# Editing a minibinder along an exposed strand of its target

The target is an extracellular protein from Secundilactobacillus, or possibly one domain of it, and the starting design is a 63-residue minibinder.

Target sequence: MNKCVTGLLATSALLGTLTLMPTHVSAATWHNGTPVTLRGKYKGRPLGKERNYSRIYIRQDSAPFYNFWSPMYHGKRSLTGSAMLGIAMDASYKKIGTHTYEINGMDKMDDVNQTMRVYKRGSKIKYTWTHSFKHRAWEYKY

Starting binder: RKIRFSFRFDKNDPYLKELIDIALKKVKKISGPSEEKLKELYNKILSEAKKAKDPTFTVYLDV

Structure prediction before any mutation:
């Protein structure tokens, strides 16, 4: 277990701002489950001719995520398709900032643990498997 | 590993066969099955359409 906060508050940039004092953000350790405030069903905006969009369901102990598409063909939407791209099972989380969380879980499709970083703003989120939300689209609670 | 796909079709759509091809292009792009497997899946979906009691039907494919 890493201890990186005492007195540092973090390394450089953080110290260059407000460190110190800040804060022992409470979550030095992982909590069971997912953050209650994130729980819900979310979908992205359909884009392109295939109307591709993502969905992610943040549940108490898991977060499956999918690619969906529902193309228009000859003026009608006669096909809806999906693929489950992965799932965080047996989830645990920590809050890493005012609006930012990490959710870790077992992805049984790839048999590995992975950590998802989630940013929340009102009823919409971004999520990423890296440390950056750059180029990530908004997912809207529904 | 296999990916679980779900597709919902209307068996009475005049473009059903083309819509099945569109769905299987997505399966091919994501999972990369052989052409023989894709033909097998095509025939499976057509069979499900013939057995469907409701106008819409859903197939699940693990590919």
């Amino acid at each position: 277990m890493n201890k990186c906060v005492t007195g540092l508050l973090a390394t450089s940039a953080l110290l260059g701002t407000l460190t110190l004092m800040p804060t022992h953000v409470s979550a030095a350790t992982w909590h069971n489950g997912t953050p209650v405030t994130l729980r819900g069903k979310y979908k992205g905006r359909p884009l392109g001719k295939e109307r591709n969009y993502s969905r992610i369901y943040i549940r108490q102990d898991s977060a499956p995520f999918y690619n969906f598409w529902s193309p228009m063909y000859h003026g009608k939407r006669s096909l809806t398709g999906s693929a489950m791209l992965g799932i965080a099972m047996d989830a645990s989380y920590k809050k890493i900032g005012t609006h930012t969380y990490e959710i870790n879980g077992m992805d049984k499709m790839d048999d590995v643990n992975q950590t998802m970083r989630v940013y929340k703003r009102g009823s919409k989120i971004k999520y990423t498997w890296t440390h950056s939300f750059k180029h990530r689209a908004w997912e809207y609670k529904y | 590993r296999k990916i679980r796909f779900s597709f919902r079709f209307d068996k009475n759509d005049p473009y059903l066969k083309e819509l099945i091809d569109i769905a299987l292009k997505k399966v091919k792009k994501i999972s990369g099955p052989s052409e023989e497997k894709l033909k097998e899946l095509y025939n499976k979906i057509l069979s499900e359409a013939k057995k469907a009691k409701d106008p819409t039907f859903t197939v699940y494919l693990d590919v």

All structures and outcomes here are computed predictions, untested by experiment.

The binder's first strand lies alongside the target, with R4, S6 and R8 making backbone hydrogen bonds to target M84, S82 and T80. Between them, F5 rests on target A83, and F7 on target W69, L79 and G81. At the tip of the chain, R1 forms a salt bridge with target D110.

The binder's first helix adds a second surface. E18, L19 and I22 gather around target Y73, joined by Y15 from the preceding loop, while K26 reaches target E50, N52 and W69. This is the first working design, and a mutant replaces it only by ranking higher.

## R1M, Y15H and P33A

What happens when three loop residues change together?

Result: The mutant ranks far lower, and no reliable binding position emerges. In the working design, R1 pairs with target D110, Y15 lies against target Y73 and H74, and P33 has no lasting contact. Methionine cannot form a salt bridge, which may contribute to the drop.

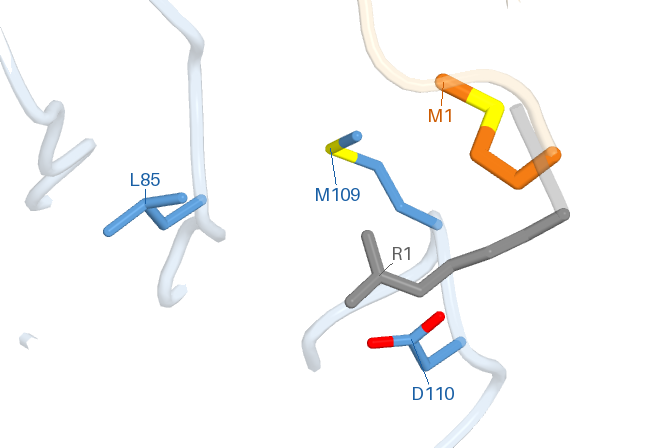
R1M near target L85, M109 and D110, with the old side chain gray, the new one orange and target residues blue. In every panel, a dashed line is a polar contact in that particular model; a bond that most other predictions lack is treated as absent in the text.

## Y15H and D21E

How does histidine 15 fare alongside a longer acid in the helix?

Result: Predicted binding is essentially unchanged, and the working design stays. Histidine offers target Y73 and H74 a flat ring, much as tyrosine does, while neither acid at position 21 holds a target contact. This suggests that the previous loss owes more to R1M or P33A.

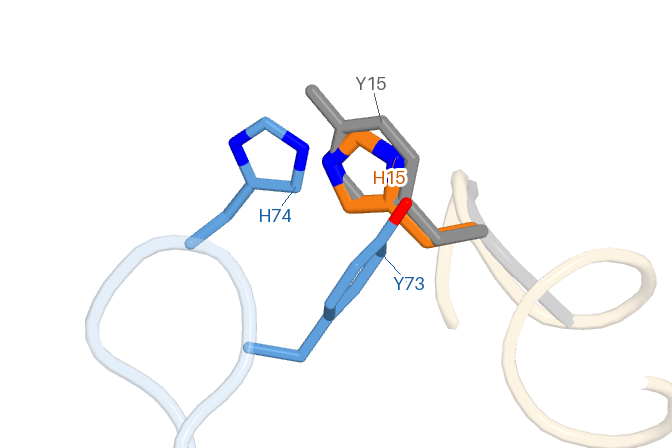
Y15H beside target Y73 and H74.

## R4M, R8H and Y15L

What comes of replacing two strand arginines and the loop tyrosine?

Result: The edits are predicted to destabilize the complex greatly. The backbone bonds to target M84 and T80 survive, and L15 still meets target Y73 and H74. The side-chain hydrogen bond from R8 to target T80 disappears, but other contacts form, so the interface does not readily explain the loss.

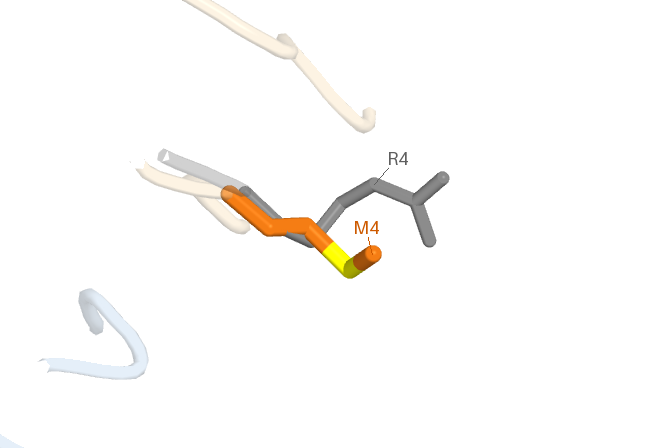
R4M, with no target residue close enough to be drawn.

## F9Y, E18P and L19Y

How does the binder respond to two new tyrosines and a proline?

Result: It ranks far lower and cannot be placed on the target with confidence. E18 and L19 normally touch target Y73, and F9 touches target L79. Proline lacks the backbone NH used in helical hydrogen bonds and may disturb the helix, though the larger tyrosines could also crowd the fit.

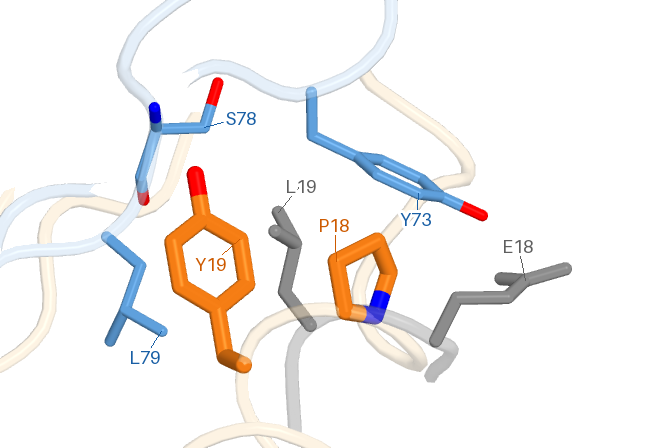
L19Y and E18P laid onto the working design's pose, near target Y73, S78 and L79.

## R4K and R8K

Does it matter which positive residue sits at these strand positions?

Result: Predicted binding is improved, and the mutant becomes the working design, carrying both lysines forward. The backbone bonds to target M84 and T80 persist. Position 8 gives up its side-chain bond to target T80, and L19 leaves target S78, so those contacts appear dispensable. Nothing in the contacts accounts for the gain itself.

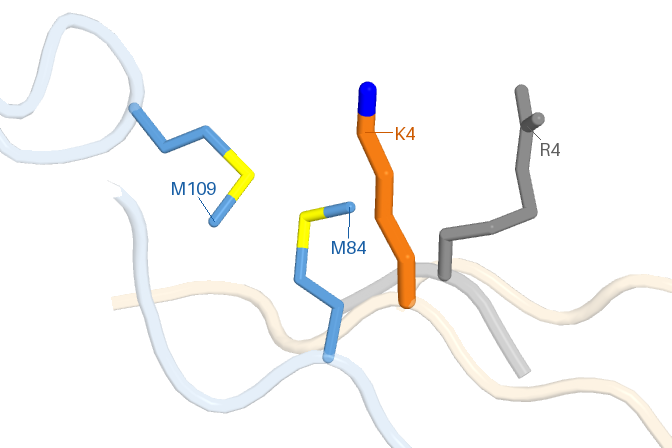
R4K near target M84 and M109.

## F9L, A23V and I30R

What if two hydrophobic contacts are resized and the helix gains an arginine?

Result: This mutant ranks lower. L9 and V23 both keep contact with target L79. Where I30 only grazes the target, R30 hydrogen-bonds to target N67 and leans on L85. Drawing a charged group partly out of water may cost more than that bond repays, although the other edits could be responsible.

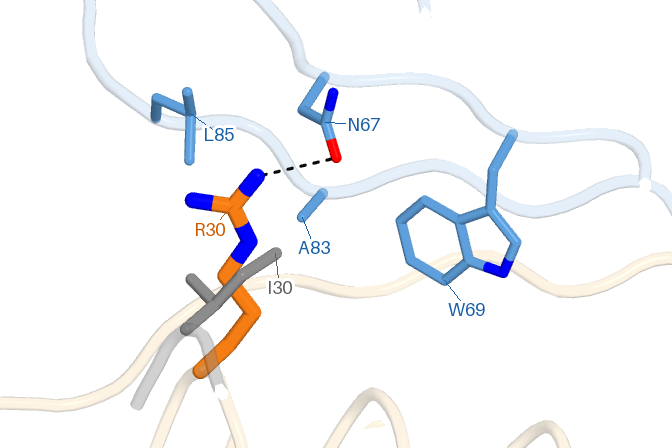
I30R among target N67, W69, A83 and L85.

## S6F, F9T and E18Q

What follows when the strand gains one ring and loses another, and the helix sheds a charge?

Result: Predicted binding is sharply reduced. F6 keeps the backbone bond to target S82, but the binder shifts. Both T9 and F7 are now out of contact with target L79, and Q18 and L19 move from target Y73 to P71. The changed pattern of bulk along the strand may favor this different seating.

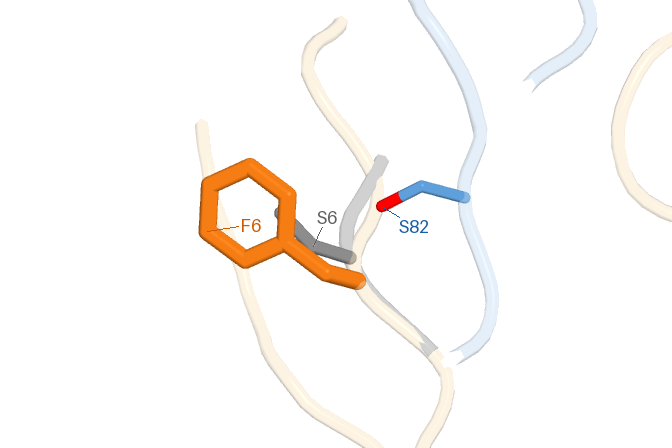
S6F beside target S82.

## R1H, S6N and L19I

How does a terminal histidine do, together with modest strand and helix swaps?

Result: The mutant ranks far below the working design. H1 touches target D110 and bonds to the backbone of target M109, but the salt bridge is gone, a plausible cost of a mostly neutral side chain. N6 preserves the strand pairing, and I19 adds contacts with target S78 and L79 as I22 loses the latter.

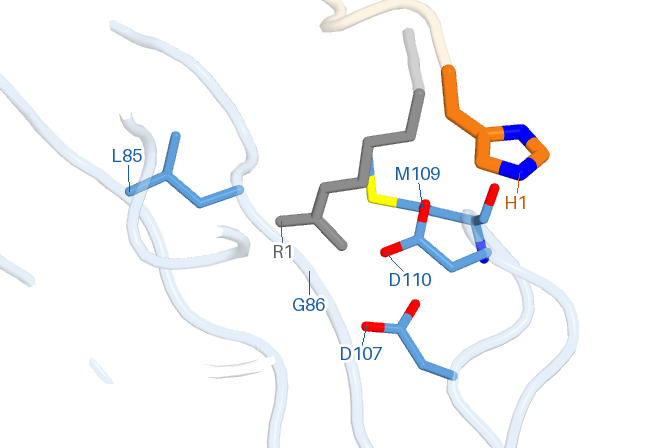
R1H near target L85, D107, M109 and D110.

## R1E, F7I and E18F

What does reversing the charge of residue 1 do, in company with two hydrophobic substitutions?

Result: The complex is predicted to be much less stable. E1 makes backbone hydrogen bonds with target M109 and D110, but an acid now sits near an acid, probably unfavorably. The smaller I7 no longer reaches target L79. F18 stays on target Y73, while Y15 loses its hold there.

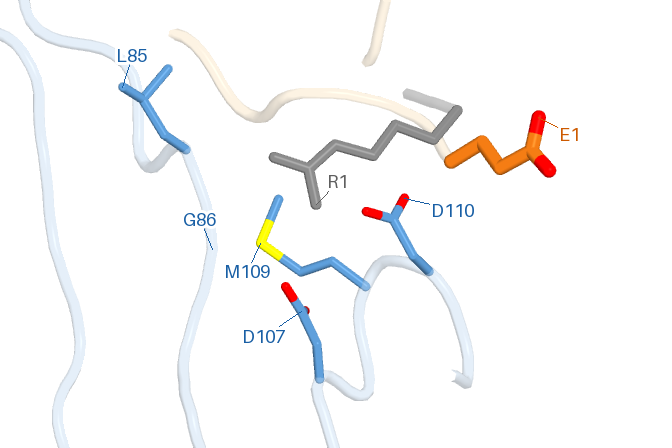
R1E near target L85, D107, M109 and D110.

## F7Q, K8Q and Y15N

What happens when amides replace two aromatics and a lysine?

Result: The mutant ranks higher, so all three edits enter the working design. Where F7 offered only packing, Q7 hydrogen-bonds to target W69 and to the backbone of target L79 and T80. Glutamine can both donate and accept hydrogen bonds, which seems to suit this partly polar spot.

Q8 keeps its backbone bond and touches target L79, N15 retains target Y73 but not H74, and F5 gains target W69. Meanwhile F9 and I22 ease off target L79, and D13 loses its bond to target S78. No single edit can be credited.

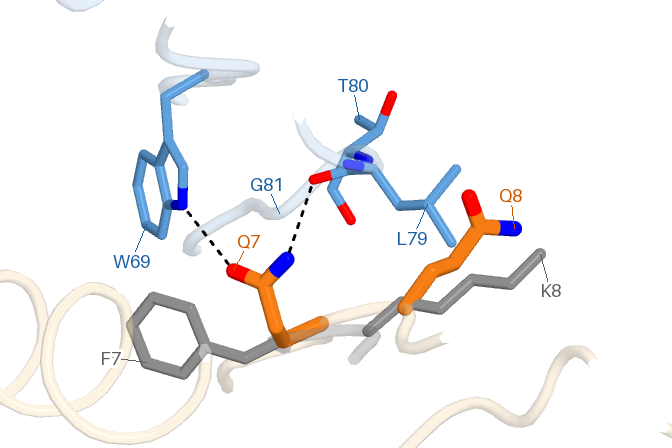
F7Q and K8Q with target W69, L79, T80 and G81.

## R1E, K4R and D10G

How does glutamate 1 behave in this background, with arginine 4 restored and a glycine added?

Result: Predicted binding is greatly reduced, leaving no dependable placement. R1E again removes the positive partner of target D110. D10 only brushes target L79, but a flexible glycine there could loosen the binder's strand.

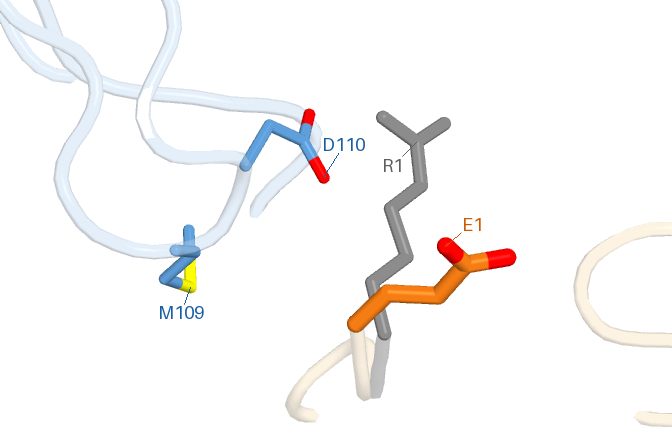
R1E laid onto the working design's pose, near target M109 and D110.

## I3V and I30M

What is the effect of trading two isoleucines for other hydrophobic residues?

Result: The pair ranks far lower. V3, like I3, makes only glancing contact with target A83 and M84, and M30 keeps target W69 while adding A83. These contacts leave the loss unexplained.

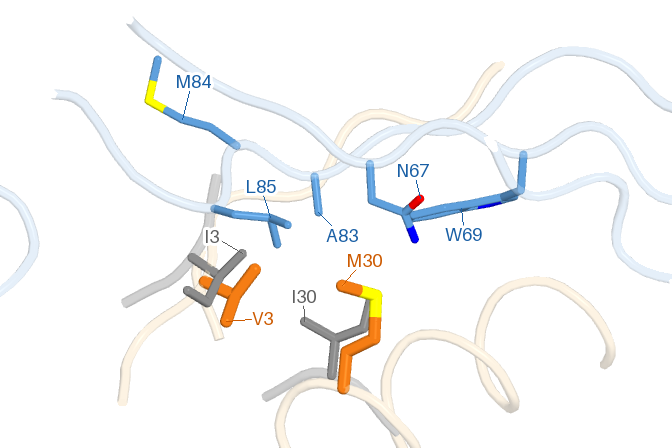
I30M and I3V near target N67, W69, A83, M84 and L85.

## R1K and K26T

What if lysine appears at the terminus and gives way to threonine in the helix?

Result: These edits are predicted to destabilize the complex strongly. K1 preserves the salt bridge with target D110. The short T26 still touches target W69 but loses the salt bridge to target E50 and the hydrogen bond to target N52. Binder K29 picks up target E50, perhaps an incomplete substitute, and F5 loses target A83. Arginine's particular shape may also matter at position 1.

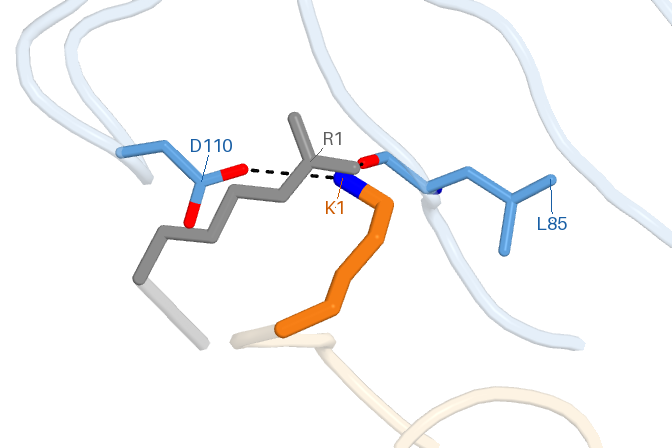
R1K near target L85 and D110, with the old binder laid onto the new pose.

## K4L, Q8I and L19I

How does a more hydrophobic strand fare, paired with isoleucine 19?

Result: It ranks much lower. The backbone bonds hold, I8 packs against target T80 in place of L79, and I19 gains target L79. Q7 loses its contact with target G81, and E18 trades packing for a hydrogen bond at target Y73. Positions 4 and 8 may prefer polar side chains, but L19I, seen in another low-ranking mutant, is also a suspect.

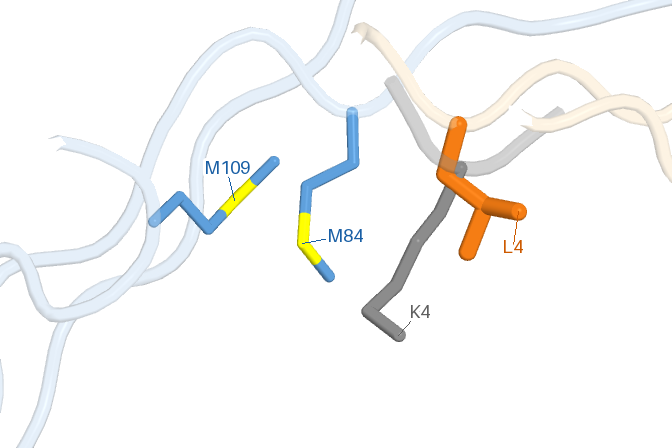
K4L near target M84 and M109.

## F5S and Q8Y

What if the strand carries an aromatic ring at position 8 instead of 5?

Result: Predicted binding falls steeply, and the binder's position becomes uncertain. Serine is too small to cover target W69 and A83 as F5 does, which probably removes a hydrophobic anchor. Tyrosine may also fit poorly where Q8 meets target L79.

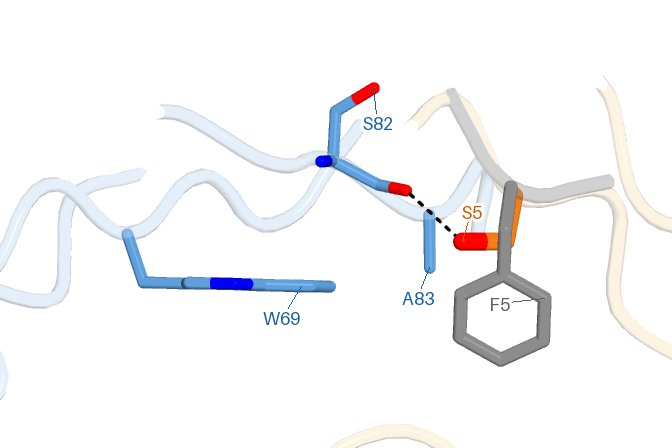
F5S beside target W69, S82 and A83.

## R1M, D10Y and K26R

What comes of editing both salt-bridging residues while adding a tyrosine?

Result: The mutant ranks far lower, with no convincing bound arrangement. Methionine cannot pair with the charge of target D110. R26 stays positive, but its broader tip may not fit among target E50, N52 and W69 as lysine does. Y10 adds bulk at the interface's edge, with unknown effect.

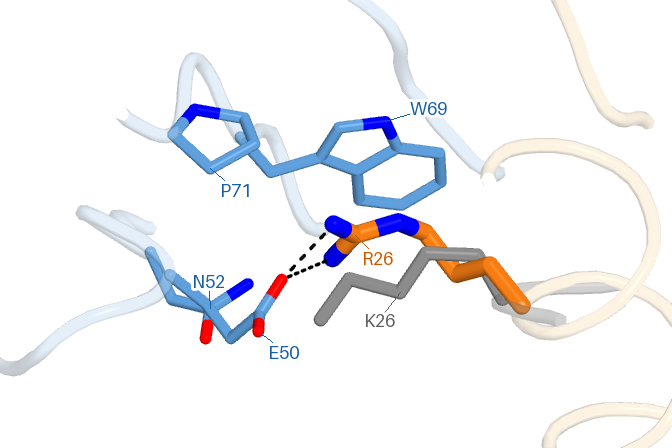
K26R among target E50, N52, W69 and P71.

## N15L and I22Y

What happens when two of the residues around target Y73 change?

Result: Predicted binding is heavily reduced. L15 keeps target Y73 and adds H74. Y22 leaves target Y73 for E50, W69 and P71, and hydrogen-bonds to that glutamate. The ring may intrude on the area used by binder K26, though the added contacts give no clear explanation.

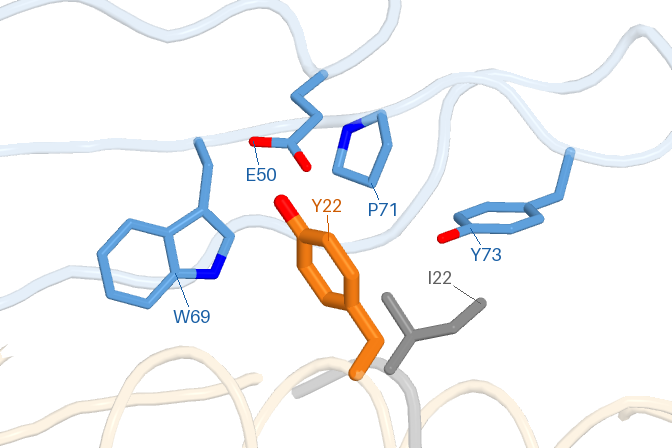
I22Y with target E50, W69, P71 and Y73.

## F5T, Q7N and F9W

How does the strand take two smaller side chains and a larger one?

Result: This combination ranks far lower and yields no trustworthy pose. Threonine offers target W69 and A83 less surface than F5. Asparagine, a carbon shorter than glutamine, may not span Q7's hydrogen bonds, and tryptophan adds bulk where F9 only skims target L79.

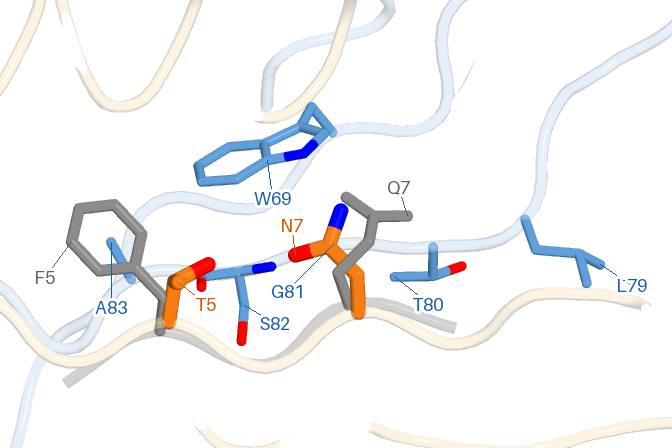
Q7N and F5T laid onto the working design's pose, near target W69 and the stretch from L79 to A83.

## The final design: R4K, F7Q, R8Q and Y15N

The best design overall is the working design established by F7Q, K8Q and Y15N, which also inherits R4K. It ranks far higher than the start, and its interface is predicted with confidence.

Final binder: RKIKFSQQFDKNDPNLKELIDIALKKVKKISGPSEEKLKELYNKILSEAKKAKDPTFTVYLDV

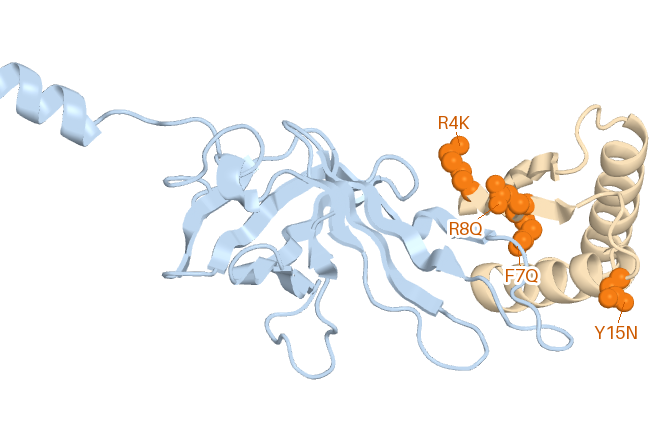
The final complex, with the target pale blue, the binder pale orange and side chains that differ from the start as orange spheres.

## What this target wants from a binder

The predictions favor a strand whose positions 4, 6 and 8 pair through the backbone with target M84, S82 and T80, here carrying polar lysine, serine and glutamine. Between them, they favor phenylalanine at 5 over target W69 and A83, and glutamine at 7 for hydrogen bonds to target W69 and the nearby backbone.

Around the strand, the best-ranked designs keep arginine at 1 for target D110 and lysine at 26 for target E50 and N52. Binder E18, L19 and I22 surround target Y73, and I30 rests on target W69. Position 15 need not be aromatic.

The predictions argue against neutral or acidic residues at 1, small ones at 5, hydrophobic ones at 4 and 8, and proline or bulky rings in the helix facing target Y73. Since every mutant combines edits, these preferences are inferences. Extra contacts alone are a poor guide, as several mutants gain them and still rank far lower.